# Recognizing a Rieske domain with a nanobody

The site on this Rieske domain-containing protein from Actinomycetes poses a mixed chemical problem. Nonpolar side chains lie among charged ones and exposed strand backbone, so a binder must cover the former without stranding the polar groups next door.

Target sequence: MLKELCPVDAVATGEAARFEFASAAGNAIAIALVHSESGNWYALEDRCSHGRFKLSDGFVDEETIECTRHGAVFDLATGDPRTLPATKPVKTYPTHVRSGSVFVELDAD

Starting nanobody sequence: QVQLQESGGGLVQAGGSLRLSCTVSGRIFDLSSIGWFRQAAGKGREFVAAMSWNDDSTYHTDSVKGRFTISKDSAKNTMYLQMNSLKPEDTAVYYCAHSYAGGNYDREKKYNNWGQGTQVTVSS

Folding the sequences together gives this model.
């Protein structure tokens, strides 16, 4: 299911933004939408370590985002951790740009 | 692009009321936030109140709780700030602001678009 988030100019390159909404089933969803330094779009679950820190507050690179707590670094495309102390991947959502807007694919509800 | 125009500012005596309007042009995305900030002379811009566009959730800074009410008229794409029991400390330029994102309503940096501001002056 595609969810329209924002226009392409809403998030500058090298920045991330948090989007919060309820799924069709009523479950809370928080997404970090990342516009990488190389101009690509990525969407990840917006939580870092034990679920208390927002990945969207982190430092964005060409291929990674670094959590502000403990310096954990995650691959934007896969959500895989690249550095300790993180050992678990962050959930990712496919992104699409269509007609000047950024969309994310959500799980079927 | 979202563009914002404030109106309704002016001079009012302490204890009085004013209603500010923020007319929004352009497409408002479902997950957007719209809010009010104010800046007193010689000070930084501070958060006043905000609302989520899609579920009507509202947030107010402590100093205005119970006195200020934020609301919207979706048919007119207009947000309102009803300001009651005004105090001289409320004197400021009031800015309407829009963000495509939710959460963090009091962070100035999250807002993508800003109005030009409207002056509110509360006399003793």
């Amino acid at each position: 299911m595609l969810k329209e988030l924002c226009p392409v100019d809403a998030v500058a390159t090298g920045e991330a933004a948090r989007f919060e909404f309820a799924s069709a089933a009523g479950n809370a969803i928080a997404i970090a939408l990342v516009h990488s330094e190389s101009g690509n779009w990525y969407a990840l679950e917006d939580r870092c370590s034990h679920g208390r820190f927002k990945l969207s507050d982190g430092f964005v690179d060409e291929e990674t985002i670094e959590c502000t707590r403990h310096g954990a670094v995650f691959d934007l495309a896969t959500g895989d951790p690249r550095t300790l102390p993180a050992t678990k991947p962050v959930k990712t959502y496919p992104t699409h740009v269509r007609s000047g807007s950024v969309f994310v694919e959500l799980d079927a509800d | 692009q979202v563009q914002l125009q404030e109106s309704g500012g002016g001079l009012v005596q302490a204890g009085g009321s004013l209603r500010l309007s923020c007319t929004v042009s352009g497409r408002i995305f479902d997950l957007s936030s719209i809010g009010w900030f104010r800046q007193a002379a010689g000070k930084g811009r501070e958060f006043v109140a905000a609302m989520s566009w899609n579920d009507d959730s509202t947030y107010h800074t402590d100093s205005v709780k119970g006195r200020f009410t934020i609301s919207k008229d979706s048919a007119k794409n207009t947000m309102y700030l009803q300001m009651n029991s005004l105090k001289p400390e409320d004197t400021a330029v009031y800015y309407c602001a829009h963000s495509y994102a939710g959460g963090n309503y009091d962070r100035e940096k999250k807002y993508n678009n800003w109005g030009q501001g409207t002056q509110v002056t509360v006399s003793s």

Numbering is sequential along each chain, without an antibody scheme. All structures and binding effects here are computed estimates that await experimental confirmation.

Initially, the binder's CDR1 loop meets the target's first strand and the region of Phe19. CDR3 covers target Pro7, Ala10 and Phe19 and reaches Lys54 and Asp57. Each trial modifies the current lead, the best design so far, and is compared with it.

## Trial 1: F29L

After F29L, the predicted interface is about as stable as before. Phe29 lies along target Glu4, Leu5, Cys6 and Pro7, whereas the smaller leucine reaches only Glu4 and Cys6. A new salt bridge between binder Asp30 and target Lys3 may compensate. The starting design remains the current lead.

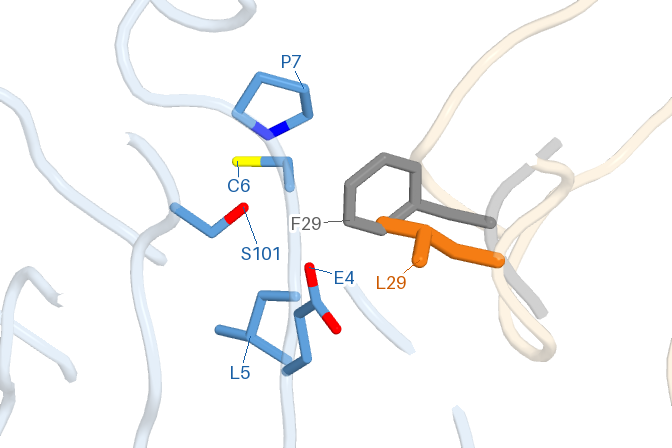
F29L near target Glu4 to Pro7, with the old side chain gray, the new one orange and target residues blue. In every panel, a dashed line is a polar contact in that particular model; a bond that most other predictions lack is treated as absent in the text.

## Trial 2: L31R and Y100F

Together, L31R and Y100F make predicted binding far worse. Leu31 ordinarily touches target Lys3, Phe19 and Phe21, while Tyr100 covers Cys6, Pro7 and Ala10. The variant cannot be placed reliably, so neither the added charge nor the missing hydroxyl can be singled out. Both replacements are dropped.

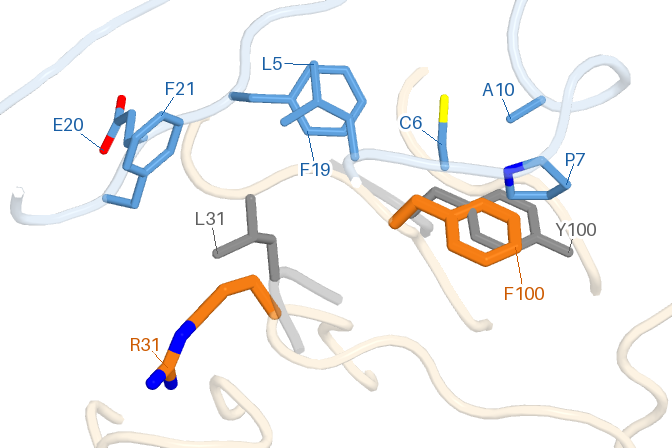
L31R and Y100F, laid onto the earlier design's pose, near target Cys6, Pro7, Ala10, Phe19 and Phe21.

## Trial 3: G102E and N104E

Modelling suggests that the binder loses affinity with G102E and N104E. In the current lead, Gly102 grazes target Arg18 and Asn104 hydrogen-bonds to Lys54. Glutamates might seem suited to these basic partners, but no dependable binding geometry emerges, and neither is kept.

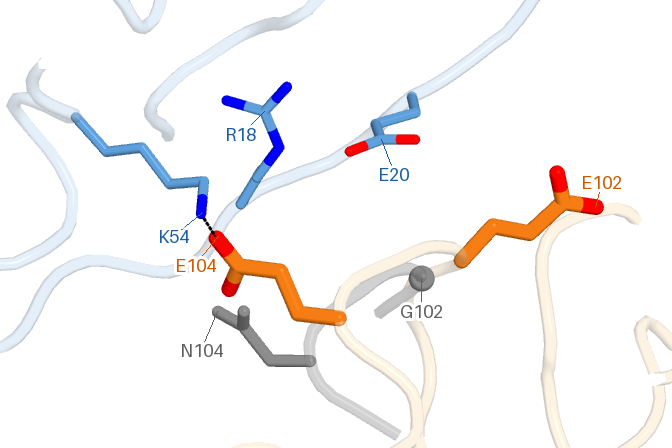
G102E and N104E near target Arg18, Glu20 and Lys54.

## Trial 4: R27E

The computed effect of R27E on binding is essentially flat. The salt bridge to target Glu4 disappears, and Glu27 finds no lasting partner. Binder Leu31 gains contact with target Leu5, while Asn104 loses its bond to Lys54. The bridge appears dispensable here, though Arg27 stays.

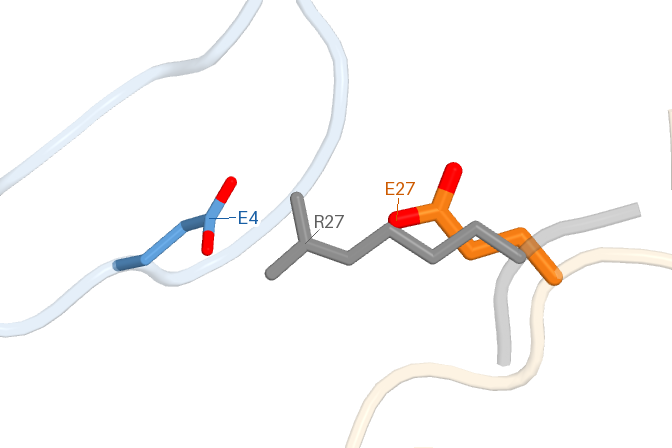
R27E beside target Glu4.

## Trial 5: N104H

N104H yields a more stable predicted interface. Where asparagine bonds to target Lys54, histidine rests against Arg18 and hydrogen-bonds to its backbone and to Ser56. The backbone of binder Gly103 takes over Lys54. A ring offering both a flat face and polar atoms plausibly suits this spot, and the variant becomes the current lead.

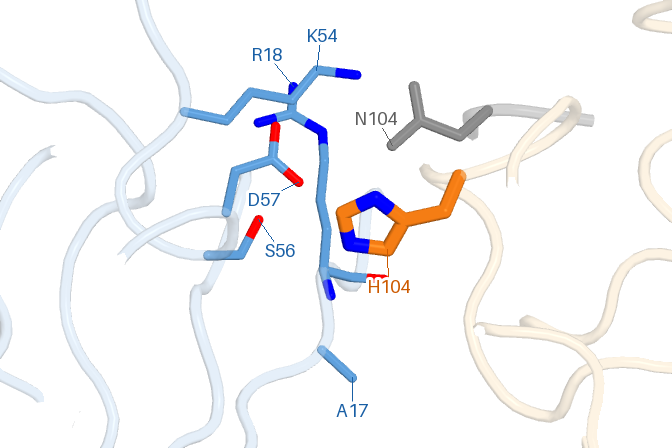
N104H among target Arg18, Lys54, Ser56 and Asp57.

## Trial 6: G102R and N112I

With G102R and N112I, the binder is expected to bind far worse. Gly102 shares a backbone hydrogen bond with target Arg18, and Asn112 bonds to the backbone of Ala10. Arginine could crowd the first contact, and isoleucine's side chain cannot hydrogen-bond, but the variant's placement is too uncertain to apportion blame. Both are discarded.

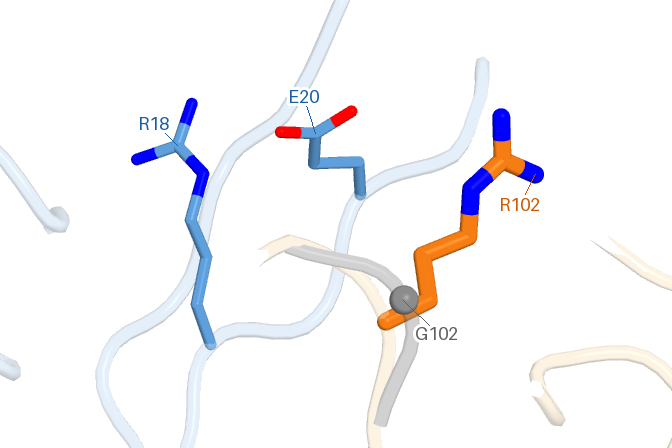
G102R near target Arg18 and Glu20.

## Trial 7: Y100S and A101V

Modelled affinity falls sharply upon Y100S and A101V. Serine removes the ring covering target Cys6, Pro7 and Ala10, while valine adds a branch where alanine meets Phe19. Lost nonpolar coverage is a plausible cause, although the edits are not separated and no reliable complex results. The current lead stands.

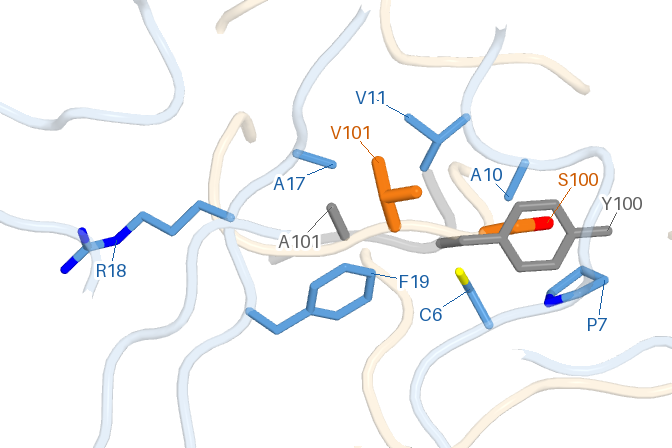
Y100S and A101V near target Cys6, Pro7, Ala10 and Phe19.

## Trial 8: Y100L and G103V

Y100L with G103V is strongly negative for computed binding. Leu100 keeps target Ala10 but misses Cys6 and Pro7. Residue 103 trades its bond to target Lys54 for a backbone bond with Arg18 and contact with Glu20. Binder Gly102 and His104 lose their bonds to Arg18 and Ser56, respectively, suggesting a displaced loop. Neither replacement is retained.

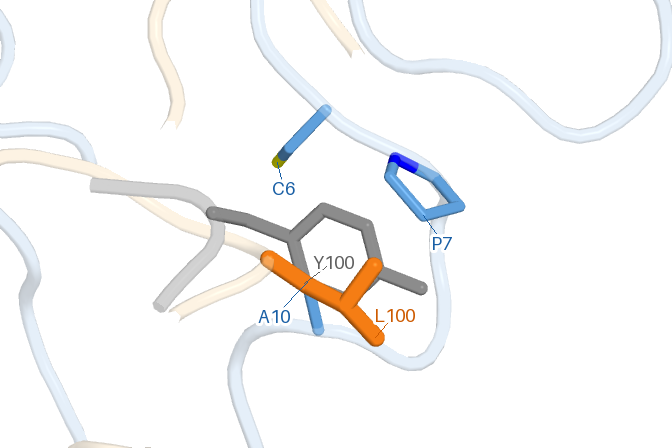
Y100L beside target Cys6, Pro7 and Ala10.

## Trial 9: A101L and R107Y

The predicted interface is less stable after A101L and R107Y. Leu101 touches target Ala17 instead of Phe19, and Tyr107 offers no steady substitute for the salt bridge to Asp57. Hydrogen bonds from binder Gly103, His104 and Lys110 also vanish. Either edit could be responsible, and both are set aside.

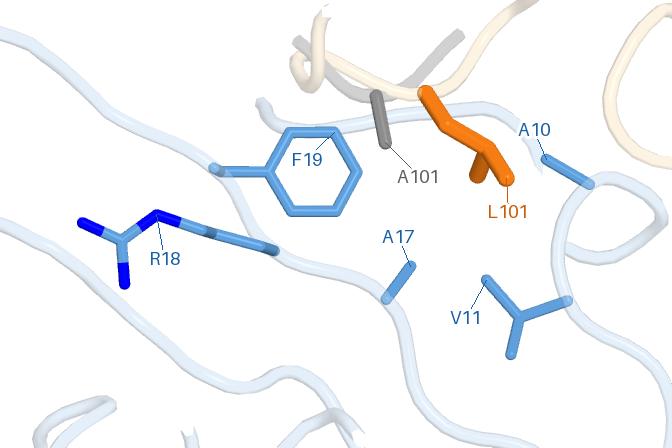
A101L near target Ala17 and Phe19.

## Trial 10: Y100P

Y100P alone makes predicted binding far worse, and the complex has no trustworthy arrangement. Proline lacks tyrosine's reach over target Cys6, Pro7 and Ala10, and it also constrains the backbone. Either effect could matter, and Tyr100 stays.

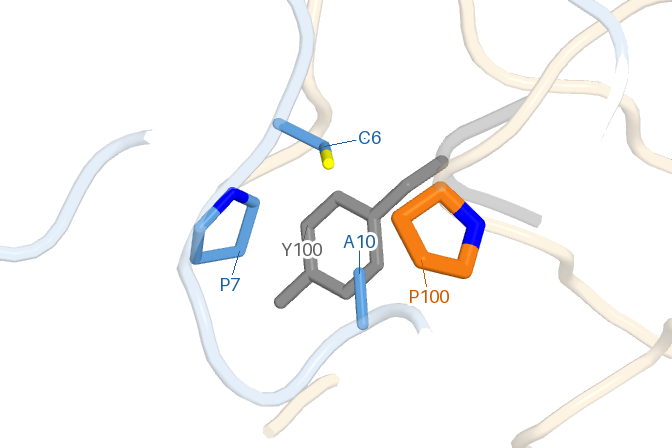
Y100P beside target Cys6, Pro7 and Ala10.

## Trial 11: H104Y

The binder retains its modelled affinity upon H104Y. Tyrosine gives up the bond to the backbone of target Arg18, but still leans on that residue, bonds to Ser56, and additionally touches Ala17 and Asp57. Either polar ring seems adequate, and His104 remains.

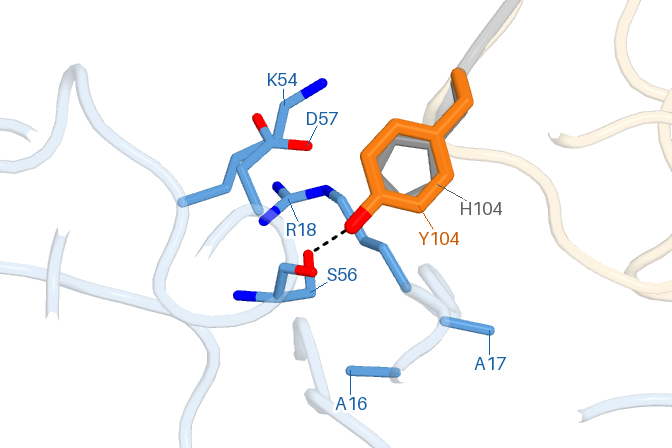
H104Y among target Ala17, Arg18, Ser56 and Asp57.

## Trial 12: A101F

A101F is positive for computed binding. Alanine reaches only target Phe19, whereas phenylalanine spans Ala10, Val11, Ala17 and Phe19. The broad ring probably fills a nonpolar hollow that the leucine of trial 9 only partly engages. This variant becomes the current lead.

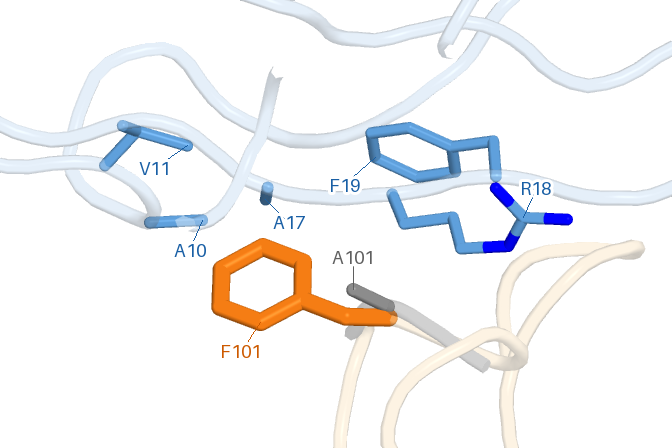
A101F among target Ala10, Val11, Ala17 and Phe19.

## Trial 13: G103Y

G103Y leaves the predicted interface less stable. Glycine's backbone bond with target Arg18 gives way to tyrosine contacts with Arg18, Glu20 and Lys54. Binder Gly102 and Tyr105 gain hydrogen bonds, but Tyr100 leaves target Cys6 and His104 no longer rests against Arg18. The added bulk seems to unsettle the loop, so Gly103 stays.

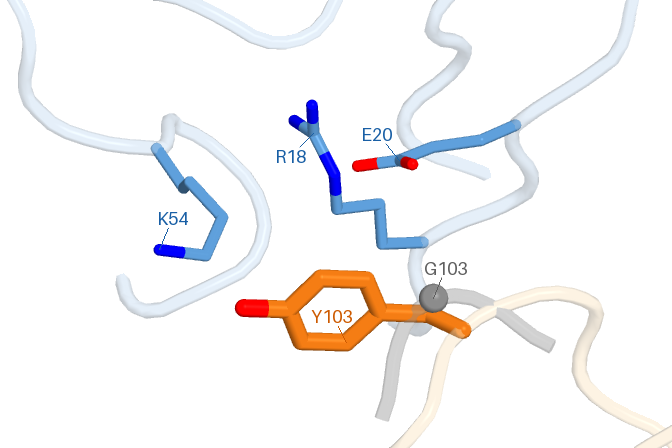
G103Y near target Arg18, Glu20 and Lys54.

## Trial 14: R27I

R27I is expected to make binding far worse. Isoleucine loses the salt bridge to target Glu4 and forms no persistent contact. Glutamate loses that bridge without penalty in an earlier lead, so the contacts do not explain this result. The position may prefer a polar residue, and Arg27 is kept.

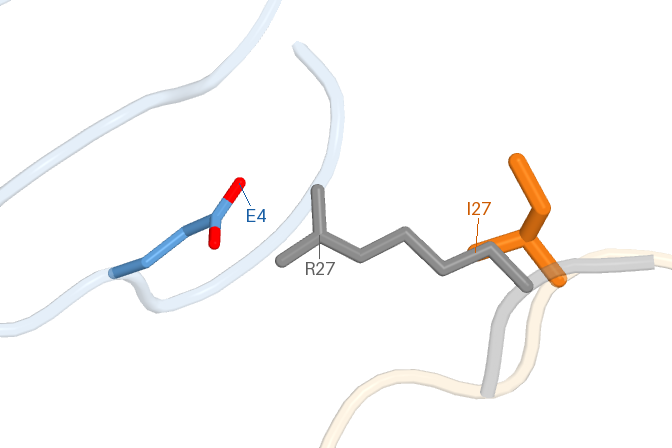
R27I beside target Glu4.

## Trial 15: D30E and N112H

Modelling suggests little change in affinity with D30E and N112H. Glu30 preserves aspartate's salt bridge to target Lys3. His112 lies against target Ala10 and bonds to its backbone, where asparagine makes only glancing contact in this lead, but Tyr100 loses Cys6. Gain and loss may cancel, and the current lead stands.

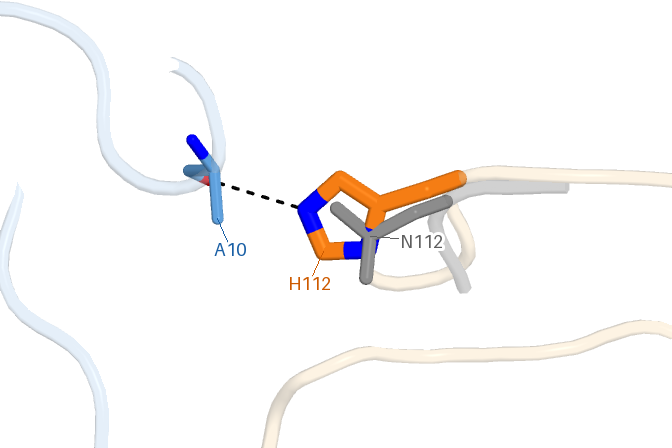
N112H beside target Ala10.

## Trial 16: D30E

D30E alone is also neutral for computed binding. Both acids pair with target Lys3, whose flexible side chain presumably accommodates the extra methylene. Asp30 is retained.

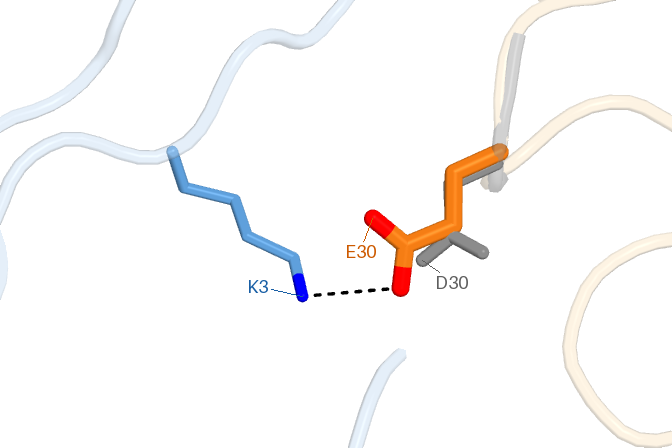
D30E beside target Lys3.

## Trial 17: G102L

After G102L, the predicted interface is less stable. Like glycine, leucine only brushes target Arg18. Binder Lys110 gains a salt bridge to target Glu15, but Phe101 withdraws from Ala10 and Val11. A side chain here may shift the neighbouring ring, and Gly102 stays.

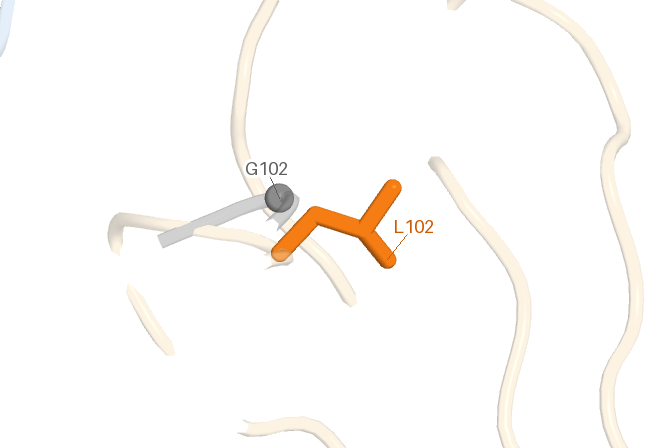
G102L, with no target residue close enough to be drawn.

## Trial 18: F29Y and L31S

F29Y and L31S together improve predicted binding. Tyr29 keeps phenylalanine's contacts from target Glu4 to Pro7 and adds a hydrogen bond to Glu4. Ser31 gives up target Lys3 and Phe21, keeps Phe19 and bonds to the backbone of Glu20, while binder Asp30 settles against Lys3. Both new hydroxyls could contribute, but their shares are unknown. The pair is carried forward.

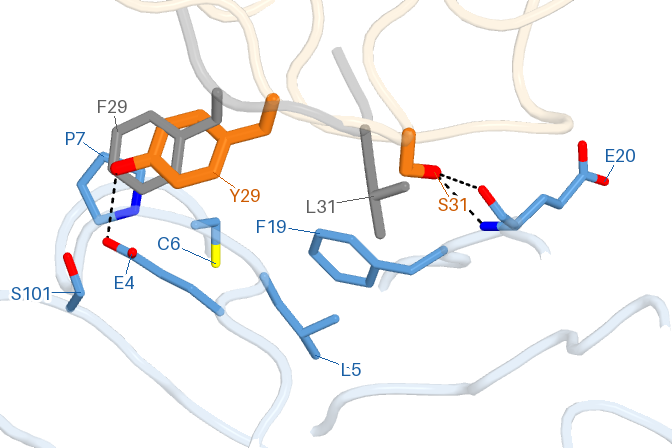
F29Y and L31S near target Glu4 to Pro7, Phe19 and Glu20.

## The resulting design

The best design combines F29Y, L31S, A101F and N104H. Its modelled interface is confident, and its predicted binding is far better than at the start.

Final sequence: QVQLQESGGGLVQAGGSLRLSCTVSGRIYDSSSIGWFRQAAGKGREFVAAMSWNDDSTYHTDSVKGRFTISKDSAKNTMYLQMNSLKPEDTAVYYCAHSYFGGHYDREKKYNNWGQGTQVTVSS

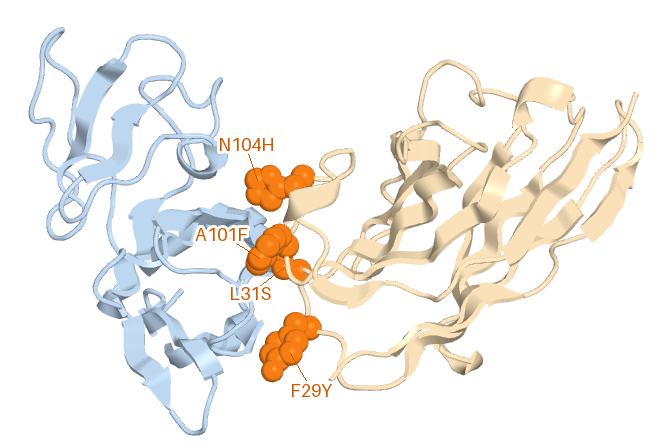
The final complex, with the target pale blue, the binder pale orange and side chains that differ from the start as orange spheres.

## What this target wants

The predictions favor aromatic coverage edged with hydrogen bonds. Binder Tyr29 lies along the target's first strand, Tyr100 covers Cys6, Pro7 and Ala10, and Phe101 spans the nonpolar patch from Ala10 to Phe19. Small, polar Ser31 is favored in combination with Tyr29. Histidine or tyrosine suits position 104, although His104 shows no steady contact in the final model.

Glycines at binder positions 102 and 103 let the backbone bond to target Arg18 and Lys54. Around the rim, an acid at position 30 pairs with target Lys3, Arg27 with Glu4 and Arg107 with Asp57, while Lys110 and Asn112 bond to the backbone of Ala16 and Ala10. The individual worth of these rim contacts is less certain.

The predictions argue against bulk at either glycine, isoleucine at position 27, and replacing Tyr100, though only proline is tried alone there. A new contact appears to help most when the neighbouring residues can keep theirs.